The binder covers a patch of a carrier domain-containing protein from Eubacteriales, where helices and neighbouring loops display hydrophobic side chains alongside acidic ones. The binder is a nanobody, numbered sequentially along its chain. Every structure and binding outcome here comes from computation rather than experiment.

Target: MKEITKEEILEIVNSVQGVEVTINQCDDNLLELGLDSIKFIQIIVSLEETFECEIPDEKLLLTEMNSISKMLEVIQLAVSESNKSTFESSDI

Starting nanobody: QVQLQESGGGLVQAGGSLRLSCAVSGSASRARIKDWYRQAPGKQRELVASLIGKILTIYADSVKGRFTITRDNAKNTVYLQMNSLKPEDTAVYYCHAGDLKGLFKPGADSYWGQGTQVTVSS

A model of the two together, with the target as the first chain:
């Protein structure tokens, strides 16, 4: 599995109409940059599909995922939990 | 087998209230979107309210402040509380459950209830 980067998260966020964020704004509050609830859902769907993970329902909050950096953190954990489950089931 | 079953529809005077229930079972319980649609005679089916995951809600502008979607995890049931009802709210109300991926892939797995009639008299 490839490493997840801020640039990948940024590209997904910027694919949503009406949201425009630069790499220097990765800690900035996305609500102040055009994010609303509908756009948030669109981003969540794209993130889960792109990284083949499921974001926990308790993290589906604008207070928990309102910056690129927070989104990256949540996705890294969601992918890590998926990999740990697969590792325990099917490896070595 | 029926995986979504609506109840609670009926006739109500304008200004009144109703609560619709949707019992969710089987594969529909795993759907991450549960929502309500409505269709008046001769009109297209329209979204009323969506519940995404456990807590994220979206409402049609025409019902904001009057309708509330909630869930009871213990009963596997989704509710639509409808207050301050108007004659234009008259429609068949459908419970629907769908996958988040359905927003990008038309025809993704989804489930529909049979509908329940709501009639608001003036």
């Amino acid at each position: 599995m490839k490493e997840i980067t801020k640039e990948e998260i940024l590209e997904i966020v910027n694919s949503v109409q009406g949201v425009e964020v630069t790499i220097n704004q990765c800690d900035d509050n996305l609500l102040e940059l055009g994010l609303d609830s509908i756009k948030f859902i669109q981003i969540i769907v794209s993130l889960e599909e792109t990284f083949e993970c499921e974001i926990p329902d308790e993290k589906l909050l604008l207070t928990e995922m309102n910056s690129i950096s927070k989104m990256l953190e949540v996705i890294q954990l969601a992918v890590s939990e998926s990999n740990k489950s697969t590792f325990e089931s099917s490896d070595i | 087998q029926v995986q979504l079953q609506e109840s609670g529809g009926g006739l109500v005077q304008a200004g009144g209230s109703l609560r619709l229930s949707c019992a969710v079972s089987g594969s529909a319980s795993r759907a991450r979107i549960k929502d309500w649609y409505r269709q008046a005679p001769g009109k297209q089916r329209e979204l009323v309210a969506s519940l995404i995951g456990k807590i994220l809600t979206i409402y049609a502008d025409s019902v904001k402040g009057r309708f509330t979607i909630t869930r009871d995890n213990a009963k596997n049931t989704v509710y639509l509380q409808m207050n301050s009802l108007k004659p234009e709210d008259t429609a068949v109300y459908y419970c629907h459950a769908g996958d988040l991926k359905g927003l990008f892939k038309p025809g993704a797995d989804s489930y529909w209830g049979q509908g329940t009639q709501v009639t608001v008299s003036s």

Swaps are always in the binder, and each mutant is made from and compared with the incumbent, the best design so far.

## Mutant 1

Ile58 to Val shortens a CDR2 side chain whose contacts are unknown, since the starting design has no reliably modelled pose. The prediction: essentially no change in binding. The pose remains uncertain, and the swap is not kept.

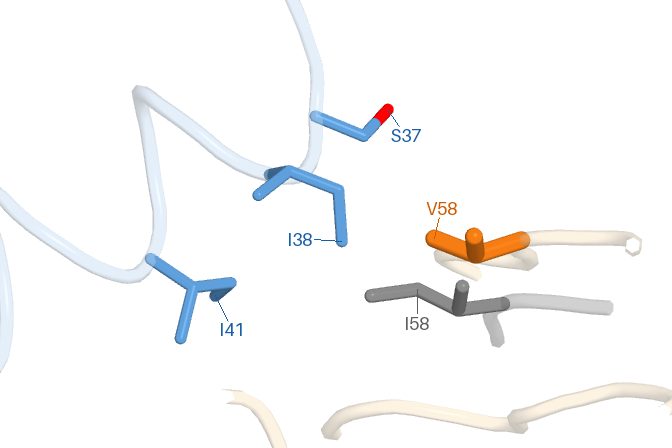
Ile58 to Val near target Ser37, Ile38 and Ile41, with the old side chain gray, the new one orange and target residues blue. Each close-up shows one of several predicted models, with close polar atoms joined by dashes; the text follows the consensus of the predictions, so the two can differ.

## Mutant 2

Lys54 to Ser in CDR2 accompanies Leu103 to Arg in CDR3, neither position having known partners. Predicted affinity comes out behind the incumbent's. With no dependable pose, contacts cannot explain the loss.

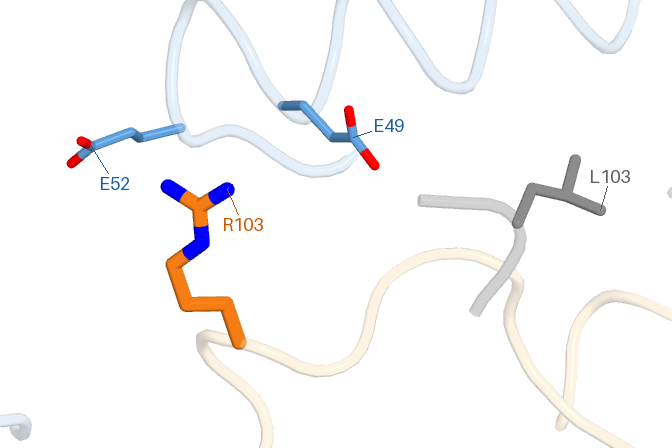
Leu103 to Arg near target Glu49 and Glu52, with the old binder overlaid on the new pose.

## Mutant 3

Leu56 to Gly, Leu100 to His and Leu103 to Thr replace three leucines of undefined role. Binding is expected to be poorer. The pose is still unresolved, though removing so much hydrophobic surface may leave less to bury against the target.

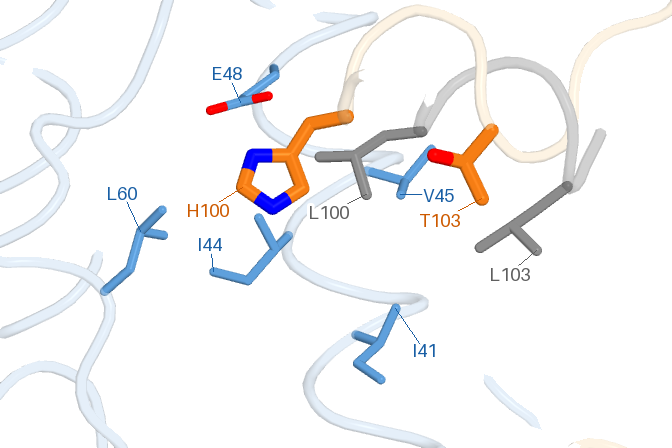
Leu100 to His and Leu103 to Thr near target Ile41, Ile44, Val45, Glu48 and Leu60.

## Mutant 4

Ile52 to Val in CDR2 is paired with Asp99 to Pro in CDR3, again without known prior contacts. Predicted binding is enhanced, and this mutant becomes the incumbent. A credible pose emerges, with Val52 against target Ile41 and Pro99 making no lasting contact. Proline may stiffen CDR3, and losing a negative charge may suit an acidic target, but neither swap is tested alone.

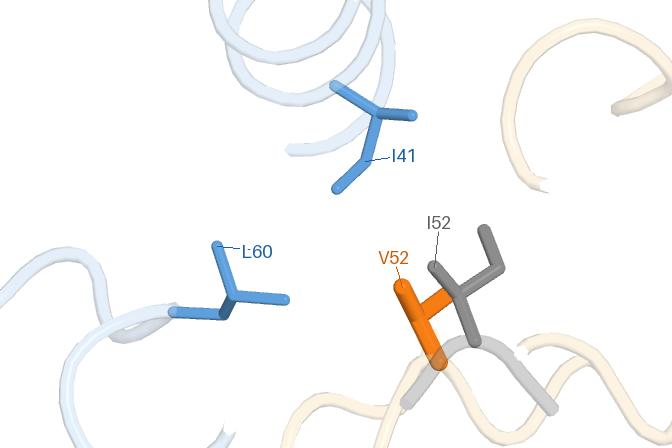
Ile52 to Val near target Ile41 and Leu60.

## Mutant 5

Arg32 to His replaces a CDR1 residue that forms salt bridges with target Glu48 and Asp57, lies against target Glu54 and hydrogen-bonds to the target's Ile55 backbone. The prediction: a worse binder. The pose becomes uncertain again. Histidine, shorter and mostly uncharged, probably cannot span these acidic groups as arginine does.

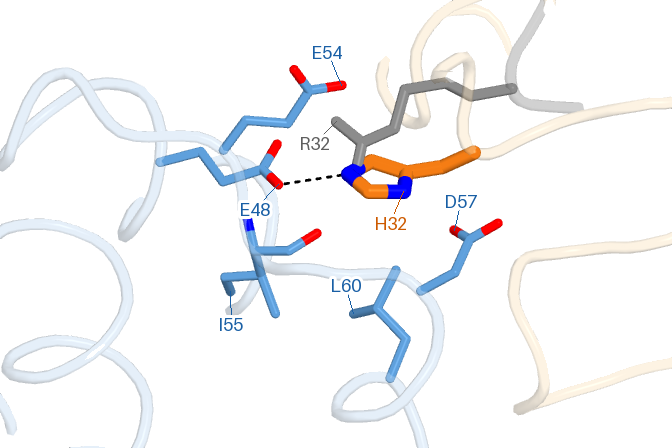
Arg32 to His near target Glu48, Glu54, Ile55, Asp57 and Leu60.

## Mutant 6

Ile55 to Ala trims a CDR2 residue that rests on target Leu61. Computed affinity comes out ahead, making this the incumbent. Ala55 only grazes that leucine, so contacts do not explain the gain; the loop may sit more easily without a branched side chain.

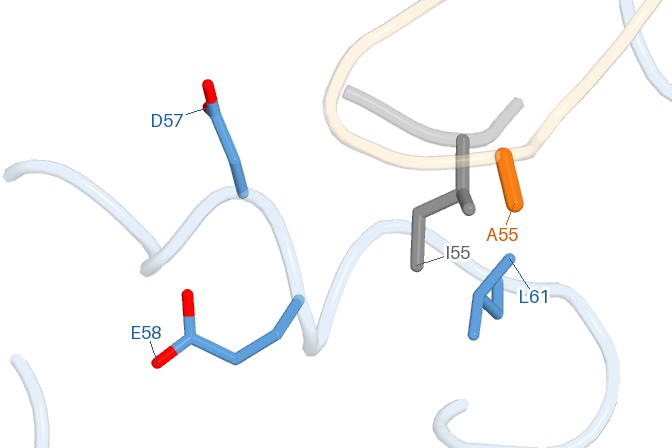
Ile55 to Ala near target Asp57, Glu58 and Leu61.

## Mutant 7

Val52 to Ser and Phe104 to His alter two residues touching target Ile41, with Phe104 also covering target Ile38 and Gln42. Binding is predicted to be poorer. Ser52 merely brushes target Ile41 and Leu60, and His104 target Ile38. Binder Lys54 also leaves target Glu58, and binder Leu100 leaves target Leu60. Polar side chains seem a poor match for this hydrophobic surface, though either swap could be responsible.

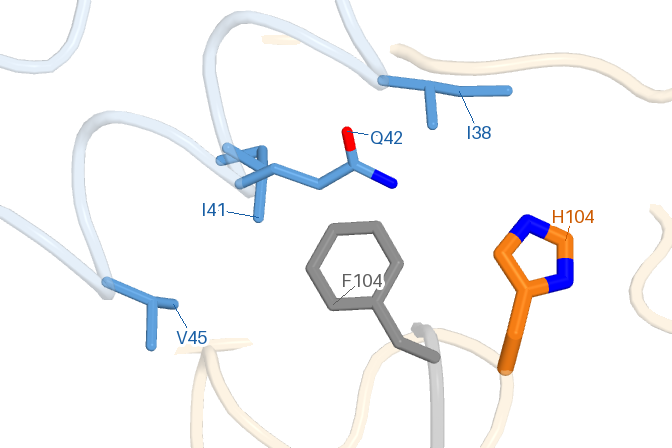
Phe104 to His near target Ile38, Ile41, Gln42 and Val45.

## Mutant 8

Val52 to Ala and Leu100 to Ile change residues that sit on target Ile41 and Leu60, respectively. Modelled binding is diminished. Ala52 scarcely reaches either, Ile100 moves onto target Ile41, and binder Arg32 gains a salt bridge to target Glu54. As with serine, position 52 may now be underfilled, although the swap at 100 could also contribute.

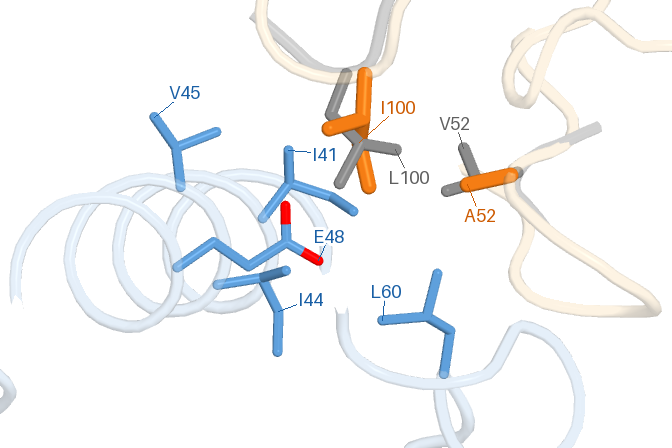
Leu100 to Ile and Val52 to Ala near target Ile41, Ile44, Val45, Glu48 and Leu60.

## Mutant 9

Arg32 to Ala, Lys54 to Gln and Phe104 to Ile replace the salt-bridging arginine, a lysine lying on target Glu58, and the ring over target Ile38, Ile41 and Gln42. The prediction: a far worse binder. Ala32 hardly reaches target Asp57, Gln54 lies against it, and Ile104 meets target Val45. Binder Leu100 shifts from target Leu60 to Ile41, Ile44 and Val45. Given mutant 5, losing the arginine is the likeliest cause, though it is not isolated here.

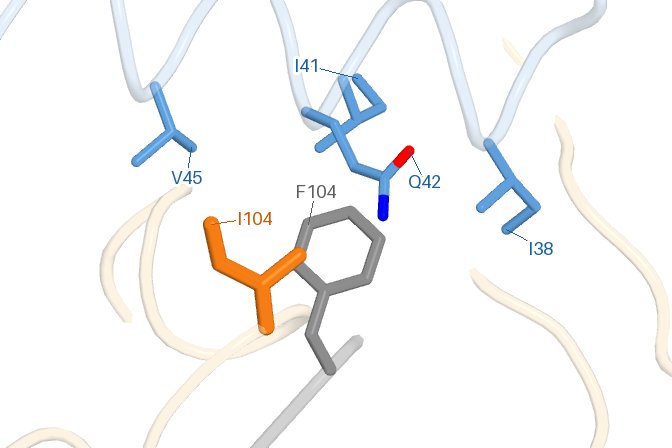
Phe104 to Ile near target Ile38, Ile41, Gln42 and Val45.

## Mutant 10

Phe104 to Leu, alone, removes the ring from target Ile38, Ile41 and Gln42. Predicted affinity comes out about even, and the incumbent stays. Leu104 settles on target Gln42 and Val45, suggesting that this position does not require an aromatic group.

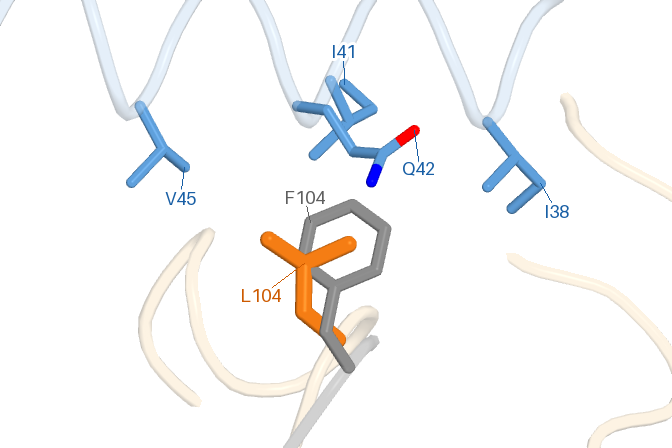
Phe104 to Leu near target Ile38, Ile41, Gln42 and Val45.

## Mutant 11

Gly53 to Lys enlarges a residue in faint contact with target Asp57 and Leu60, while Lys101 to Tyr replaces one resting on target Val45. Binding is expected to be poorer. The nanobody docks differently, with Lys53 pairing with target Glu48 and touching Leu60, and Tyr101 making a backbone hydrogen bond with target Gln42. The earlier pose may lack room for one of the new side chains.

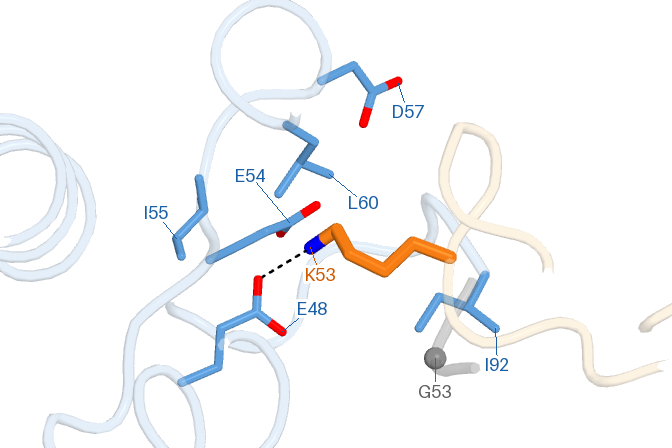
Gly53 to Lys near target Glu48, Glu54, Ile55, Asp57, Leu60 and Ile92, with the old binder overlaid on the new pose.

## Mutant 12

Lys54 to Ser and Leu103 to Phe change residues that contact target Glu58 and Ile41, respectively. Predicted binding is enhanced, and both swaps carry forward. Ser54 hydrogen-bonds to the target's Asp57 backbone, and Phe103 spans target Ile38 and Ile41. Binder Ile58 gains target Ile41, while binder Leu100 trades target Leu60 for Ile44 and Val45. The same serine accompanied Arg103 in mutant 2, which hints that hydrophobic bulk at 103 matters, although the backgrounds differ.

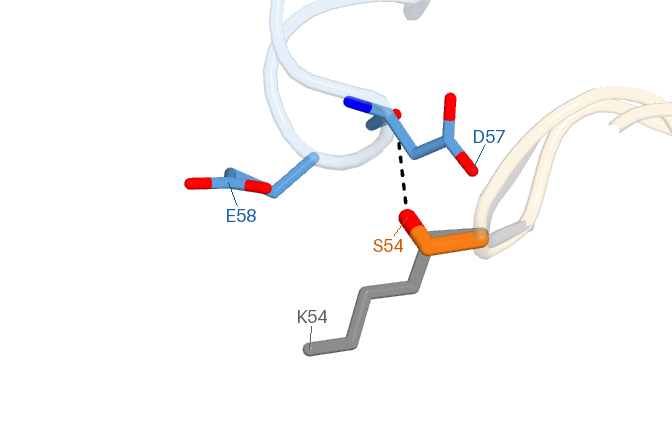
Lys54 to Ser near target Asp57 and Glu58.

## Mutant 13

Leu56 to Gln, Ile58 to Val and Phe104 to Leu are combined. Beforehand, Leu56 touches target Phe40 and Ile41, Ile58 target Ser37, Ile38 and Ile41, and Phe104 target Ile38, Ile41 and Gln42. The prediction: a better binder, which becomes the incumbent.

Gln56 lies on target Phe40 and Leu61 and hydrogen-bonds to the target's Leu62 backbone. Val58 retains target Ser37 and Ile38, while Leu104 only skims target Ile38 and Gln42. Binder Arg32 adds a salt bridge to target Glu54 and binder Phe103 reaches target Gln42, but binder Leu100 and Lys101 lose target Ile44 and Val45, respectively. Val58 and Leu104 were each neutral in earlier backgrounds, so glutamine's combination of packing and hydrogen bonding is a plausible, unproven source of the gain.

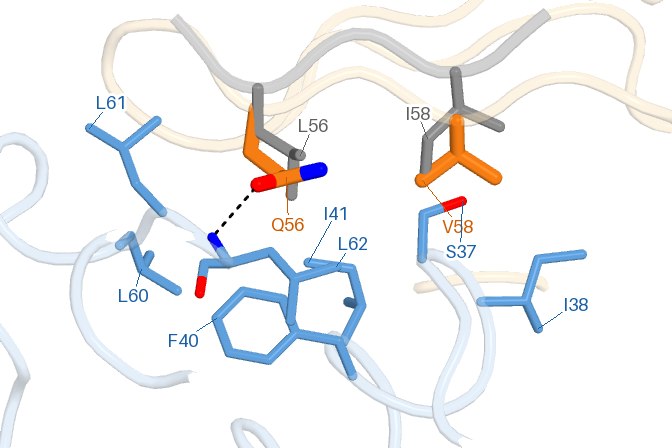
Leu56 to Gln and Ile58 to Val near target Ser37, Ile38, Phe40, Ile41, Leu60, Leu61 and Leu62.

## Mutant 14

Ala108 to Pro alters a CDR3 residue with no persistent target contact. Computed affinity comes out about even, and the swap is not kept. Proline also stays clear of the target, so its rigidity apparently adds little.

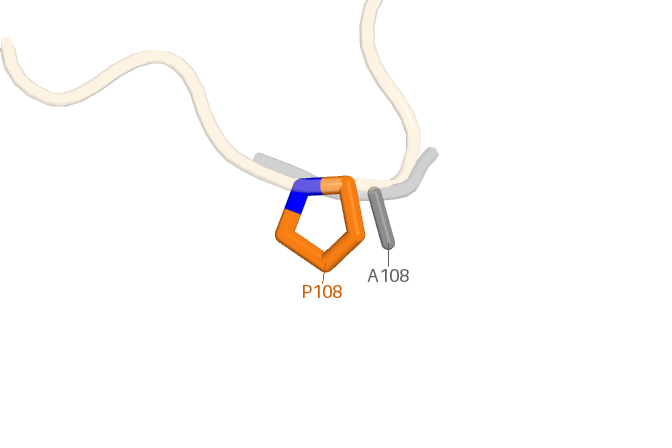
Ala108 to Pro, with no target residue close enough to show.

## Mutant 15

Ser110 to Gly removes another CDR3 side chain lacking a stable partner on the target. Binding is predicted to be comparable, leaving the incumbent in place. Glycine gains no contact, and the added flexibility seems tolerated.

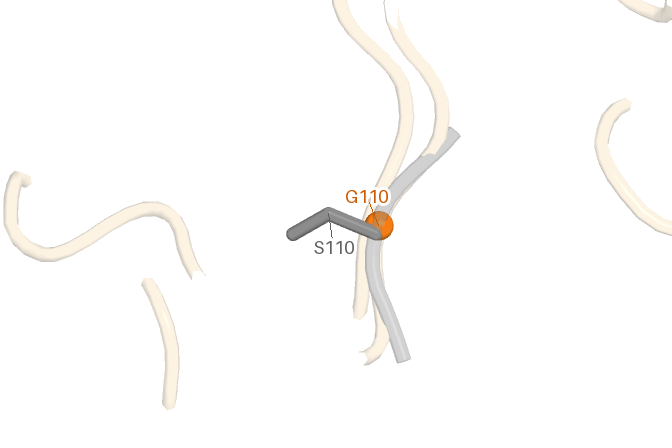
Ser110 to Gly, with no target residue within drawing range.

## Mutant 16

Arg30 to Gly in CDR1 is combined with Ser110 to Gly; neither original residue engages the target consistently. Modelled binding is preserved, and the incumbent stands. Neither glycine makes a lasting contact. The contrast with Arg32 suggests that placement matters more than positive charge alone.

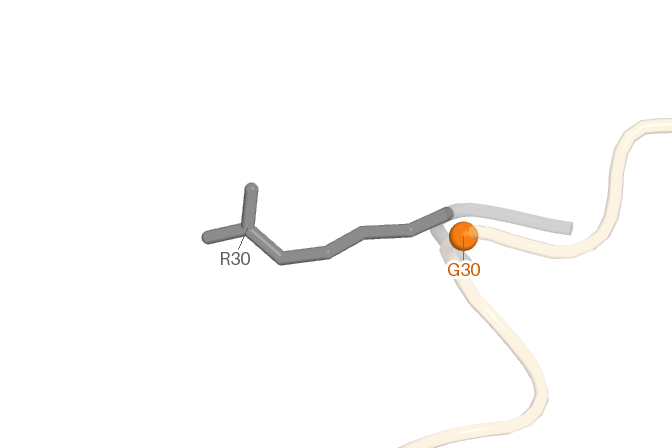
Arg30 to Gly, with no target residue near enough to appear.

## Mutant 17

Ser54 to Glu and Phe103 to Gln replace a serine resting on target Asp57 and the ring across target Ile38, Ile41 and Gln42. The prediction: a far worse binder. Glu54 lies against target Asp57 and Glu58, its charge close to the latter's. Gln103 retains only target Ile41, while binder Gln56 gains packing on target Leu62. Repulsion and lost hydrophobic coverage could both contribute.

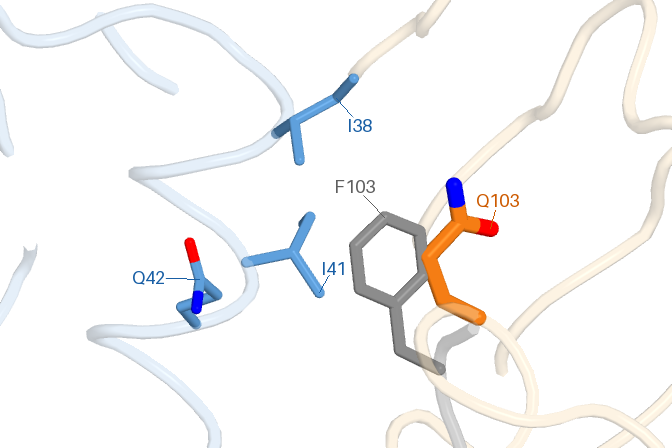
Phe103 to Gln near target Ile38, Ile41 and Gln42.

## What the target favors

Mutant 13 is the best design overall, predicted to bind far better than the start, with moderate confidence in its modelled interface. It carries Val52, Ser54, Ala55, Gln56, Val58, Pro99, Phe103 and Leu104.

Final nanobody: QVQLQESGGGLVQAGGSLRLSCAVSGSASRARIKDWYRQAPGKQRELVASLVGSAQTVYADSVKGRFTITRDNAKNTVYLQMNSLKPEDTAVYYCHAGPLKGFLKPGADSYWGQGTQVTVSS

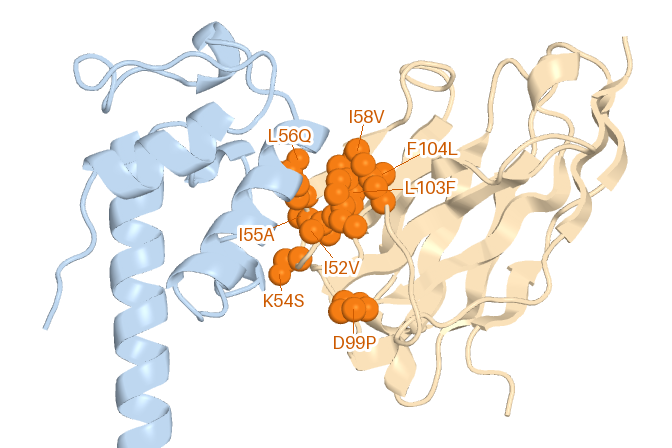
The final complex, with the target pale blue, the binder pale orange and side chains that differ from the start as orange spheres.

The predictions favor a long, positive side chain at binder position 32, where arginine bridges target Glu48, Glu54 and Asp57. They also favor hydrophobic coverage beside it: binder Phe103 on target Ile38, Ile41 and Gln42, Val52 on target Ile41 and Leu60, Val58 on target Ser37 and Ile38, and Leu100 on target Val45. Small residues suit binder positions 54 and 55, and glutamine at 56 combines packing with a hydrogen bond to the target backbone. Binder position 104 accepts leucine or phenylalanine, while 30, 108 and 110 tolerate the swaps tried.

The models argue most directly against replacing Arg32. On evidence from combined swaps, they also discourage shrinking position 52 below valine, putting polar residues at 103, enlarging 53 and 101 together, and placing an acid at binder position 54 next to the target's own acidic residues.